Side-chain changes in a minibinder against HypA

The target was the hydrogenase maturation factor HypA from Corynebacterium.

Target sequence: MHELGLLTSVVEKIAEVCPGRTVTKVSMRVGDRSGVVYDSLIAAWPVASAATQCEGAELDAELIVSTVYCPTCEAEHEIDEFYALTCPVCGTPTADLRHGREFEISSIEVNAEGES

Starting binder sequence: MSYKELVKELKLLKKLNKKAGKGGVTIYIEEDKDGNVALFFKYPELPMFLVIIVSPEKALEIIRKAPNAPIYFDEDGKSFQ

This is the structural model for those sequences.
Amino acid sequence: MHELGLLTSVVEKIAEVCPGRTVTKVSMRVGDRSGVVYDSLIAAWPVASAATQCEGAELDAELIVSTVYCPTCEAEHEIDEFYALTCPVCGTPTADLRHGREFEISSIEVNAEGES
Amino acid sequence: MSYKELVKELKLLKKLNKKAGKGGVTIYIEEDKDGNVALFFKYPELPMFLVIIVSPEKALEIIRKAPNAPIYFDEDGKSFQ
């Protein structure tokens, strides 16, 4: 499962940053063009976190809607994940995808004691 | 911006802000292996740390919005680990 491998890497990053600490919550930003199936990510978390510092931790994954910047409008516009990279208002071609590809930890909650 | 440049800017901010140590949050700062910054936030009323991983530029932006928070660097022997 693609999402399981990604979450295993997330757990490994958390272990690098917070070694030996009990993790109680992981918050993530996940773009709708990230290549991640949201429901699969949520389903994989118990498996990825089992027997790790993150075992039993809550996963709070925020789905981020794709946006493009239009230099003609001088504004960001939301687009769906299948829309061509053009301005939905004026049709100007744009490669400036400002949001939609996120796959990142936004925050981690860890126990203050380090040992439970 | 590099982590080293961030630390220089934060030490300057710390010297200019004489109110440090009176806020409700303490911030610990460490560099990760990818050149990003881990910020550990400790609130006195909570039994946990909140940790975020951000670019050095974003870390500076965040800390400028919390000028009263005491700041600890790993080079000071106050590492979170």
């Amino acid at each position: 499962m693609h999402e399981l491998g990604l979450l295993t890497s997330v757990v490994e990053k958390i272990a690098e940053v917070c070694p030996g600490r009990t993790v109680t919550k992981v918050s993530m930003r996940v773009g709708d063009r990230s290549g991640v199936v949201y429901d699969s990510l949520i389903a994989a978390w118990p498996v990825a976190s089992a027997a790790t510092q993150c075992e039993g931790a809550e996963l709070d994954a925020e789905l981020i809607v794709s946006t493009v910047y239009c230099p003609t409008c001088e504004a960001e516009h939301e687009i769906d994940e299948f829309y061509a990279l053009t301005c939905p208002v004026c049709g100007t071609p744009t490669a400036d995808l400002r949001h939609g590809r996120e796959f990142e930890i936004s925050s981690i909650e860890v126990n203050a004691e380090g040992e439970s | 911006m590099s982590y080293k440049e961030l630390v220089k800017e934060l030490k300057l901010l710390k010297k200019l802000n004489k109110k440090a140590g009176k806020g409700g949050v303490t911030i610990y700062i460490e560099e990760d292996k990818d050149g990003n910054v881990a910020l550990f936030f400790k609130y006195p009323e909570l039994p946990m740390f909140l940790v975020i991983i951000v670019s050095p530029e974003k870390a500076l932006e965040i800390i400028r919005k919390a000028p009263n928070a005491p700041i600890y660097f790993d080079e000071d022997g106050k590492s979170f680990q």

All structures and effects on binding described here were computed, and none was measured.

The first step changed Phe40 to Leu in the binder's second strand, and the predicted interaction with the target weakened sharply. The phenylalanine had rested against Val17 on a target helix, whereas the leucine variant could not be placed reliably on the target at all. Leucine is still hydrophobic, so the reach or flat shape of the ring probably mattered. Phe40 stayed.

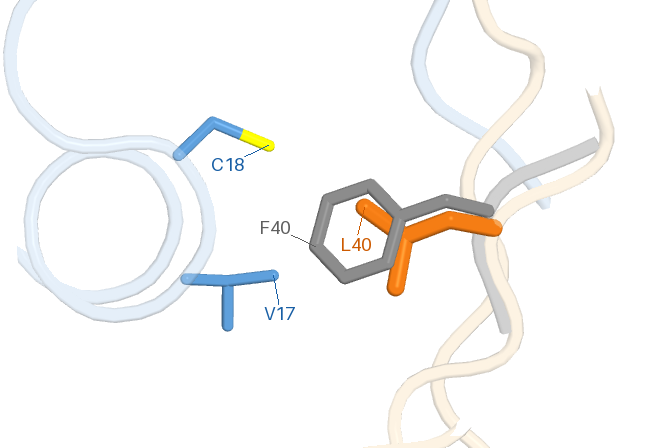
Phe40 to Leu, with the old side chain in gray, the new one in orange, and target residues Val17 and C18 in blue. Dashes in these pictures mark polar contacts in a single prediction; only those that persist from model to model count as bonds in the text.

On the binder's third strand, Leu50 to Lys strengthened predicted binding. Both side chains lay against Ser107 of a target strand, and the only new contact was between binder Met48 and target Glu109. A flexible chain with a polar tip may suit this polar face of the target strand better than leucine does, although no salt bridge appeared. Lys50 became part of the working design.

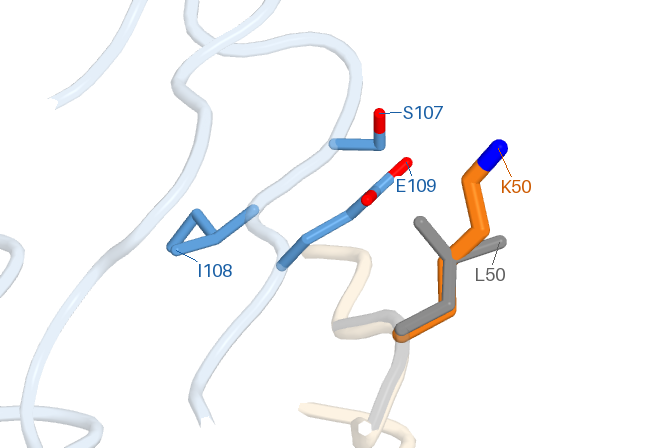
Leu50 to Lys beside target Ser107, Ile108 and Glu109.

For Lys33 to Tyr, in a binder loop, the computed verdict was strongly unfavorable. Lys33 had leaned on target Glu16 and hydrogen-bonded to it through its own backbone; with tyrosine, no dependable binding arrangement emerged. A flexible, positive side chain is a natural neighbor for glutamate, and a bulky ring may have upset the fit of the loop against the helix. The lysine was retained.

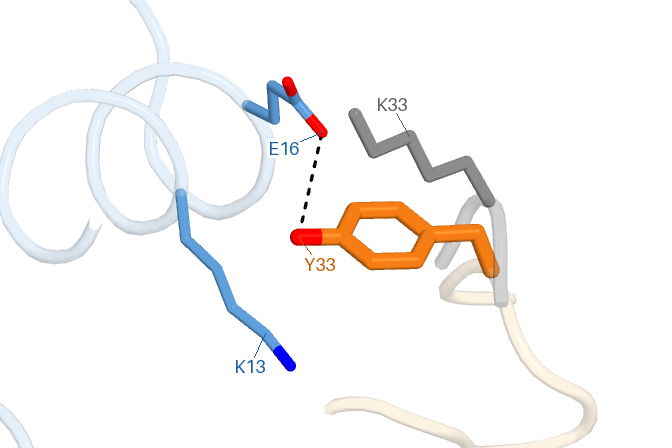
Lys33 to Tyr with target Lys13 and Glu16.

The prediction for Phe49 to Ile, in the third strand, was a gain in binding. Isoleucine preserved the backbone hydrogen bond and the packing with target Val110 and also touched Ala112, while binder Phe40 eased away from target Val17. Beta-branched residues favor strands, and this smaller one may have fitted more comfortably where the two chains paired. Ile49 was carried forward with Lys50.

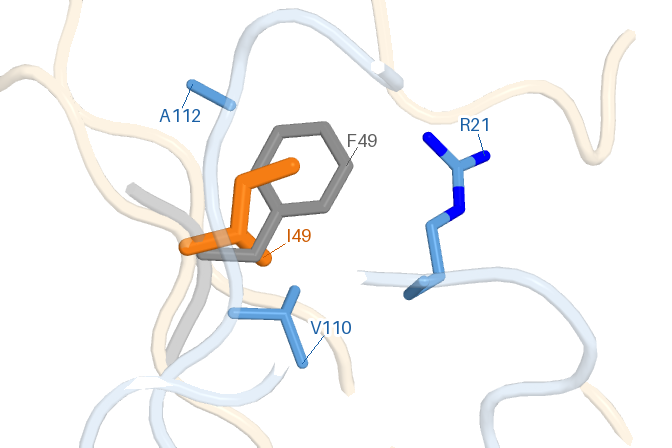
Phe49 to Ile near target Arg21, Val110 and Ala112.

Modelled binding after Gln81 to Phe, at the binder's C terminus, was on par with that of the working design. The glutamine had no persistent partner in that design, whereas the ring reached target Cys18, Pro19 and Arg21, and binder Phe40 again met target Val17. These additions brought no clear benefit, perhaps because a mobile chain end pays a price for settling on a surface. Gln81 remained.

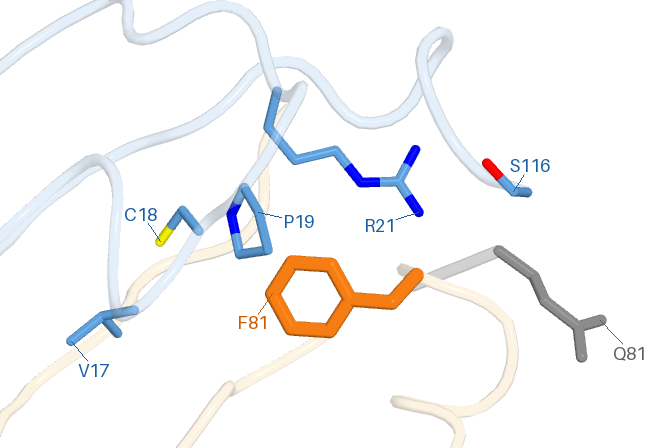
Gln81 to Phe near target Cys18, Pro19 and Arg21, with the old binder laid onto the new pose.

When Ile53 to Glu was introduced in the third strand, the predicted complex was much weaker. Isoleucine had packed against Lys13 and Val17 of the target helix, and the variant had no well-defined position on the target. Glutamate might in principle pair with that lysine, but the result suggests that this site depended on a snug nonpolar contact. The change was dropped.

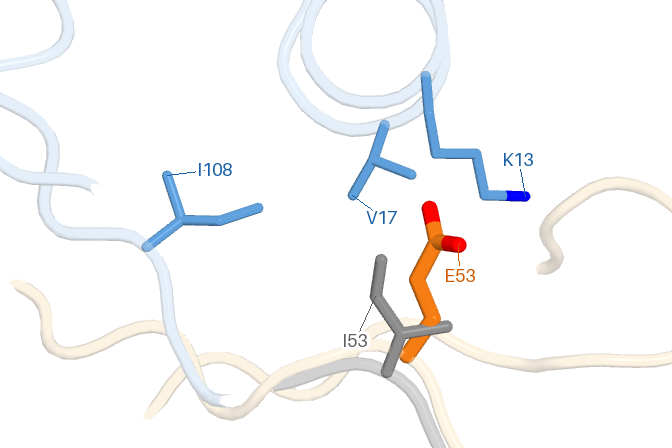
Ile53 to Glu with target Lys13, Val17 and Ile108, the variant laid onto the earlier design's pose.

Once the binder's Ile49 was changed to Arg, the computed interaction weakened. Arginine kept the backbone bond to target Val110 and the packing with Val110 and Ala112, and binder Phe40 regained target Val17, so the contacts alone do not explain the loss. A charge may simply have been less welcome than a hydrocarbon beside these nonpolar residues. The working design kept Ile49.

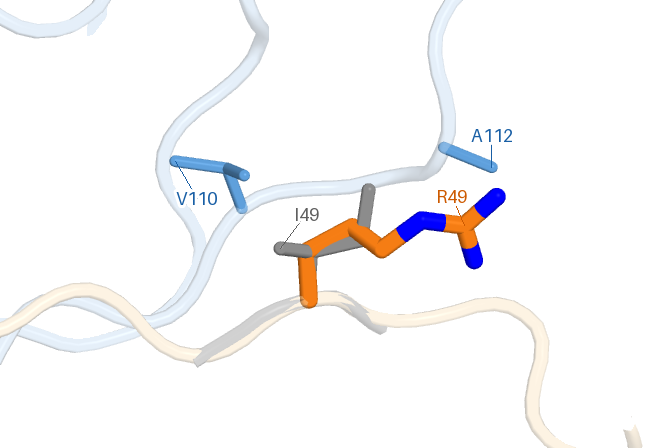
Ile49 to Arg beside target Val110 and Ala112.

One residue earlier in the same strand, Met48 to Ile left predicted binding about where it was. Either side chain lay against target Glu109, and no other contact changed. The position apparently accepted both a flexible and a branched hydrophobic residue, and Met48 was left in place.

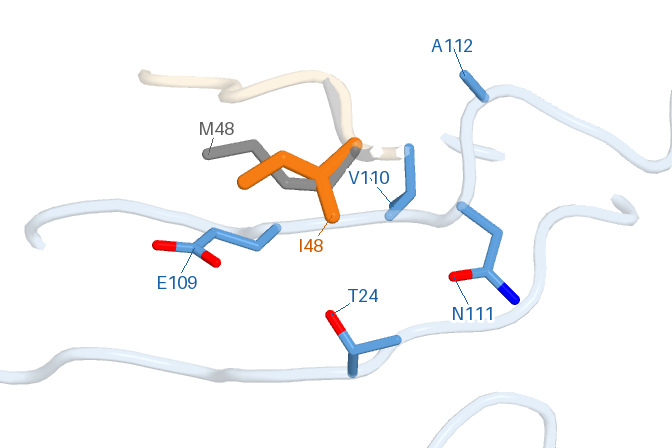
Met48 to Ile with target Thr24 and the stretch from Glu109 to Ala112.

For Ile53 to Tyr, the modelled effect on binding was very unfavorable. Where isoleucine had sat against target Lys13 and Val17, tyrosine gave no trustworthy model of the complex. Taken with the glutamate result, this suggests that the space against the helix suited a compact nonpolar group and had little tolerance for either a charge or a large, polar-tipped ring. Ile53 stayed.

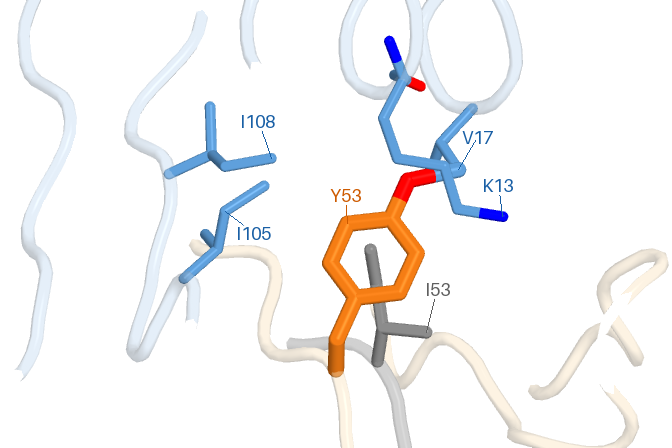
Ile53 to Tyr among target Lys13, Val17, Ile105 and Ile108.

Val51 to Tyr, in the middle of the third strand, came out as a large loss in predicted binding. Valine had touched both Cys18 and Ile108 of the target and shared a backbone hydrogen bond with Ile108. The variant could not be positioned with any certainty. A tyrosine was probably too large to fit here while the two backbones stayed close enough to pair, and the change was not kept.

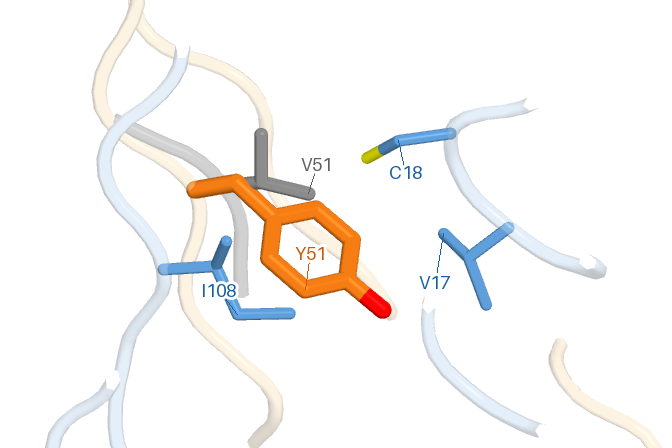
Val51 to Tyr with target Val17, Cys18 and Ile108.

After Ile49 to Met, the binder was expected to bind about as well as the working design. Methionine maintained the backbone bond to target Val110 and the packing with Val110 and Ala112, and extended to Arg21; binder Phe40 also engaged target Val17 and Cys18. The extra contacts did not displace Ile49, but the four residues seen here suggest a preference for a medium-sized, nonaromatic hydrophobic side chain.

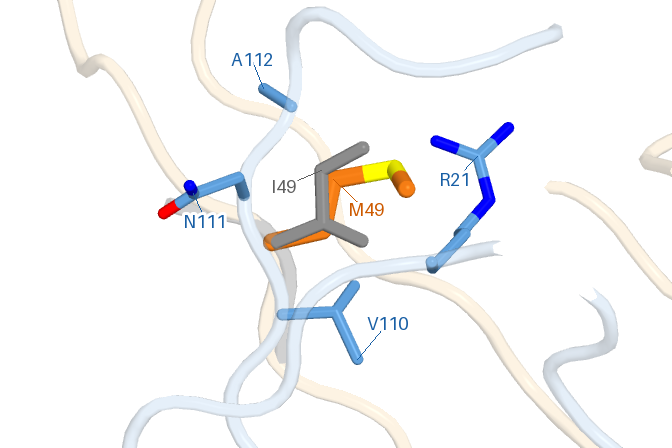
Ile49 to Met near target Arg21, Val110, Asn111 and Ala112.

When Phe40 to Ile was made in the second strand, the modelled complex was weaker. In the working design the ring only grazed target Val17 and Cys18, and isoleucine made no lasting contact with the target. So small a difference hardly accounts for the loss. Since leucine had also fared poorly, the ring may have helped support the binder's own structure beneath the interface. Phe40 was again retained.

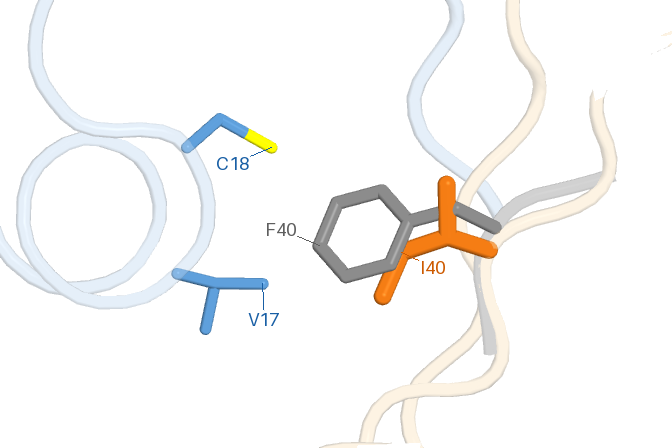
Phe40 to Ile with target Val17 and Cys18.

With Lys50 changed to Glu, the predicted interaction was essentially unaltered. Lysine had packed against target Ser107, while glutamate only brushed Ser107 and Ile108, and a backbone hydrogen bond from binder Phe80 to target Arg21 disappeared. Tolerance of a charge reversal argues that positive charge was not the reason lysine had done better than leucine. Lys50 stayed in the working design.

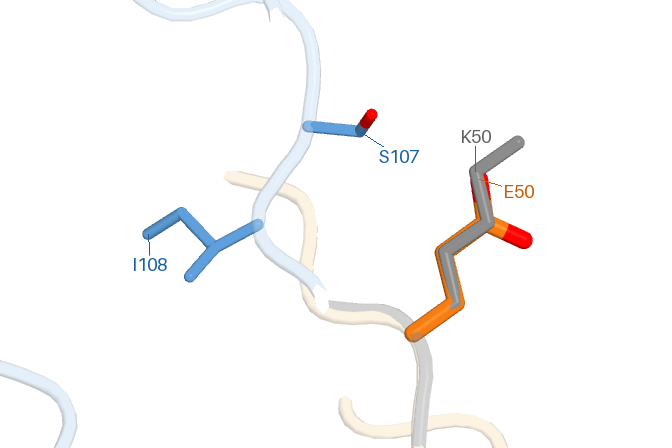
Lys50 to Glu beside target Ser107 and Ile108.

In the loop leading into the binder's third strand, Leu46 to Lys improved computed binding. Leucine had made no consistent contact with the target and lysine only just reached target Ala112, so direct contacts offer little explanation. Lysine may have been better suited to a loop facing water, next to where binder Pro47 bonded to the backbone of target Ala112. Lys46 joined Ile49 and Lys50 in the working design.

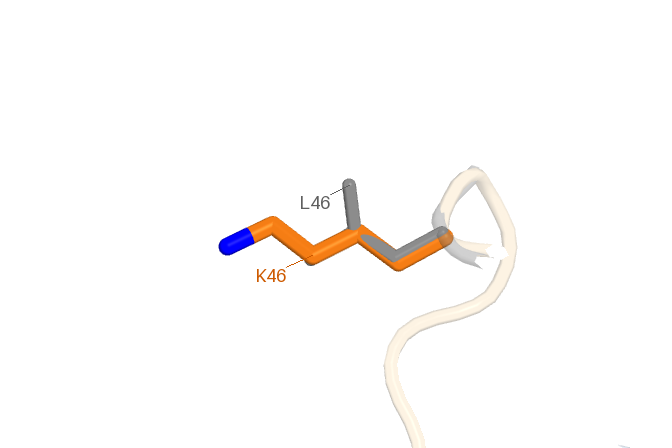
Leu46 to Lys, with no target residue close enough to be drawn.

For Lys50 to Gly, the verdict on predicted binding was heavily unfavorable. Packing against target Ser107 was lost, leaving a faint contact with Ile108, and the return of binder Phe40 to target Val17 did not compensate. Glutamate had loosened the Ser107 contact without such a penalty, so the likelier cause was glycine's backbone freedom, which tends to destabilize a strand. The change was set aside.

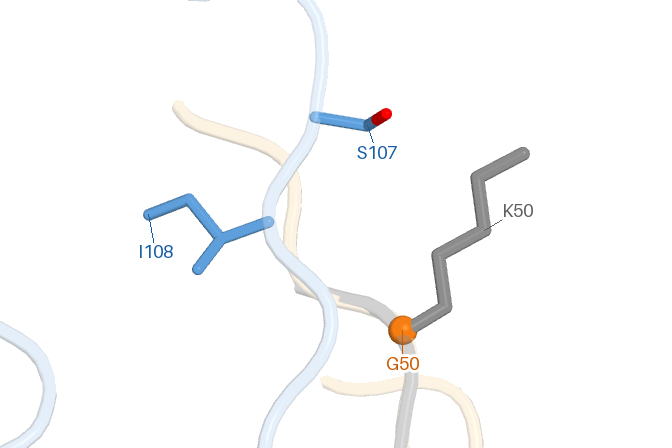
Lys50 to Gly with target Ser107 and Ile108.

Phe80 to Gln, in the binder's C-terminal loop, registered as no real change in modelled binding. The ring had lain against target Arg21, and glutamine found no stable partner, while binder Phe40 picked up target Cys18. In this background the ring's contact with Arg21 seemed dispensable, or its loss was offset. Phe80 was left as it was.

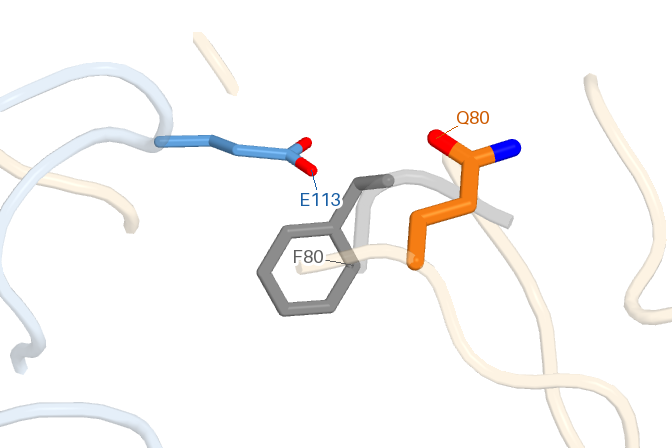
Phe80 to Gln with target Glu113, the old binder laid onto the new pose.

Predicted binding after Ser79 to Ile, in the same loop, was better than that of the working design. Neither residue held a contact with the target, but the interface shifted elsewhere. Binder Asp32, Phe40 and Phe80 gained packing against target Lys13, Val17 and Cys18, respectively, while binder Ile53 lost its contact with Val17. The benefit was presumably indirect, with the branched side chain perhaps restricting the tail and seating the neighboring ring against the target. Ile79 was carried forward.

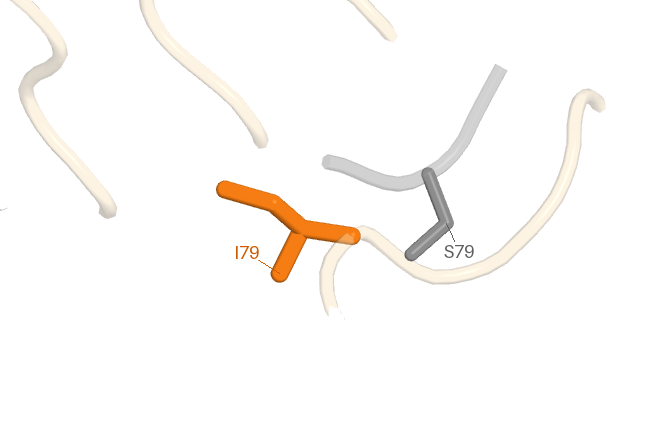
Ser79 to Ile, with no target residue near enough to be shown.

When Phe80 to Val was then introduced, the computed complex was weaker. By now the ring lay against target Cys18, Pro19, Arg21 and Val110, whereas valine only skimmed Arg21 and Glu113. Binder Phe40, Ile49 and Ile53 gained packing with target Cys18, Val110 and Val17, respectively, and binder Asp32 lost its packing against target Lys13. Valine was probably too short to cover the patch. Glutamine had been tolerated before Ile79 was present, when the ring touched less of the target, which may explain the difference. Phe80 stayed.

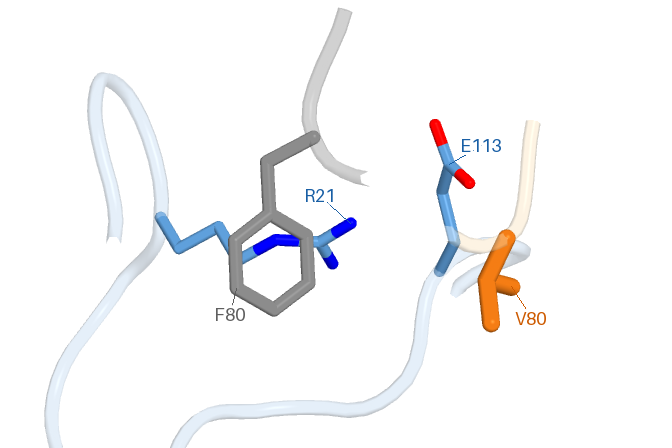
Phe80 to Val near target Arg21 and Glu113, with the old binder laid onto the new pose.

Once Lys50 was changed to Met, the predicted interaction remained much the same. Like glutamate, methionine made only glancing contact with target Ser107 and Ile108 in place of lysine's packing against Ser107. Positive, negative and neutral residues had thus performed alike, suggesting that a long, flexible side chain mattered more than its charge. Lys50 was kept.

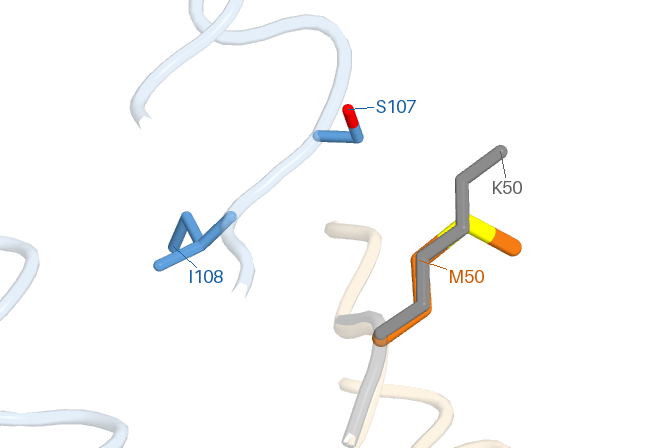
Lys50 to Met beside target Ser107 and Ile108.

The best design overall combined Leu46 to Lys, Phe49 to Ile, Leu50 to Lys and Ser79 to Ile. It was predicted to bind far better than the starting design, and its interface was modelled with confidence.

Final binder sequence: MSYKELVKELKLLKKLNKKAGKGGVTIYIEEDKDGNVALFFKYPEKPMIKVIIVSPEKALEIIRKAPNAPIYFDEDGKIFQ

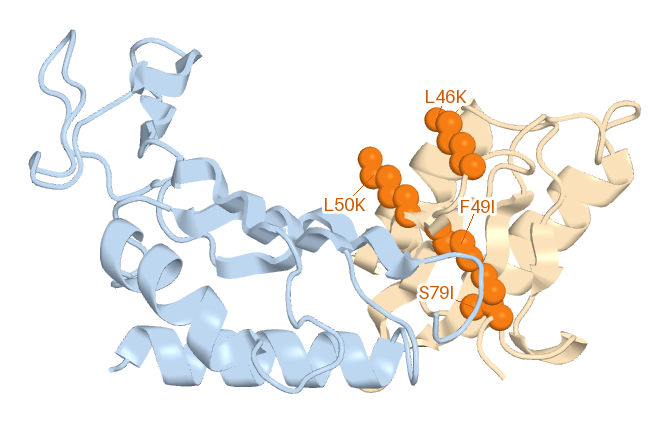
The whole final complex, with the target in pale blue, the binder in pale orange and the side chains that differ from the start as orange spheres.

The predictions favored a binder that paired its third strand with the target's strand, through backbone hydrogen bonds from binder Pro47, Ile49 and Val51 to target Ala112, Val110 and Ile108. Modest hydrophobic side chains did best along this binder strand: isoleucine or methionine at 49, valine at 51 and isoleucine at 53. On its other face, position 50 favored a long, flexible residue of any charge near target Ser107, and position 48 accepted methionine or isoleucine against target Glu109.

Against the target helix and the loop after it, the predictions favored binder Lys33 by target Glu16, Phe40 by target Val17 and, with Ile79 beside it, Phe80 across target Cys18, Pro19 and Arg21. Binder Asp32 and Asp34 formed salt bridges with target Lys13 in both the starting and final designs, though neither was varied. At the edge of the interface, lysine was preferred to leucine at binder position 46. The changes most to be avoided, by their predicted cost, were tyrosine at 33, 51 or 53, glutamate at 53, glycine at 50 and leucine at 40, followed by isoleucine at 40, arginine at 49 and valine at 80.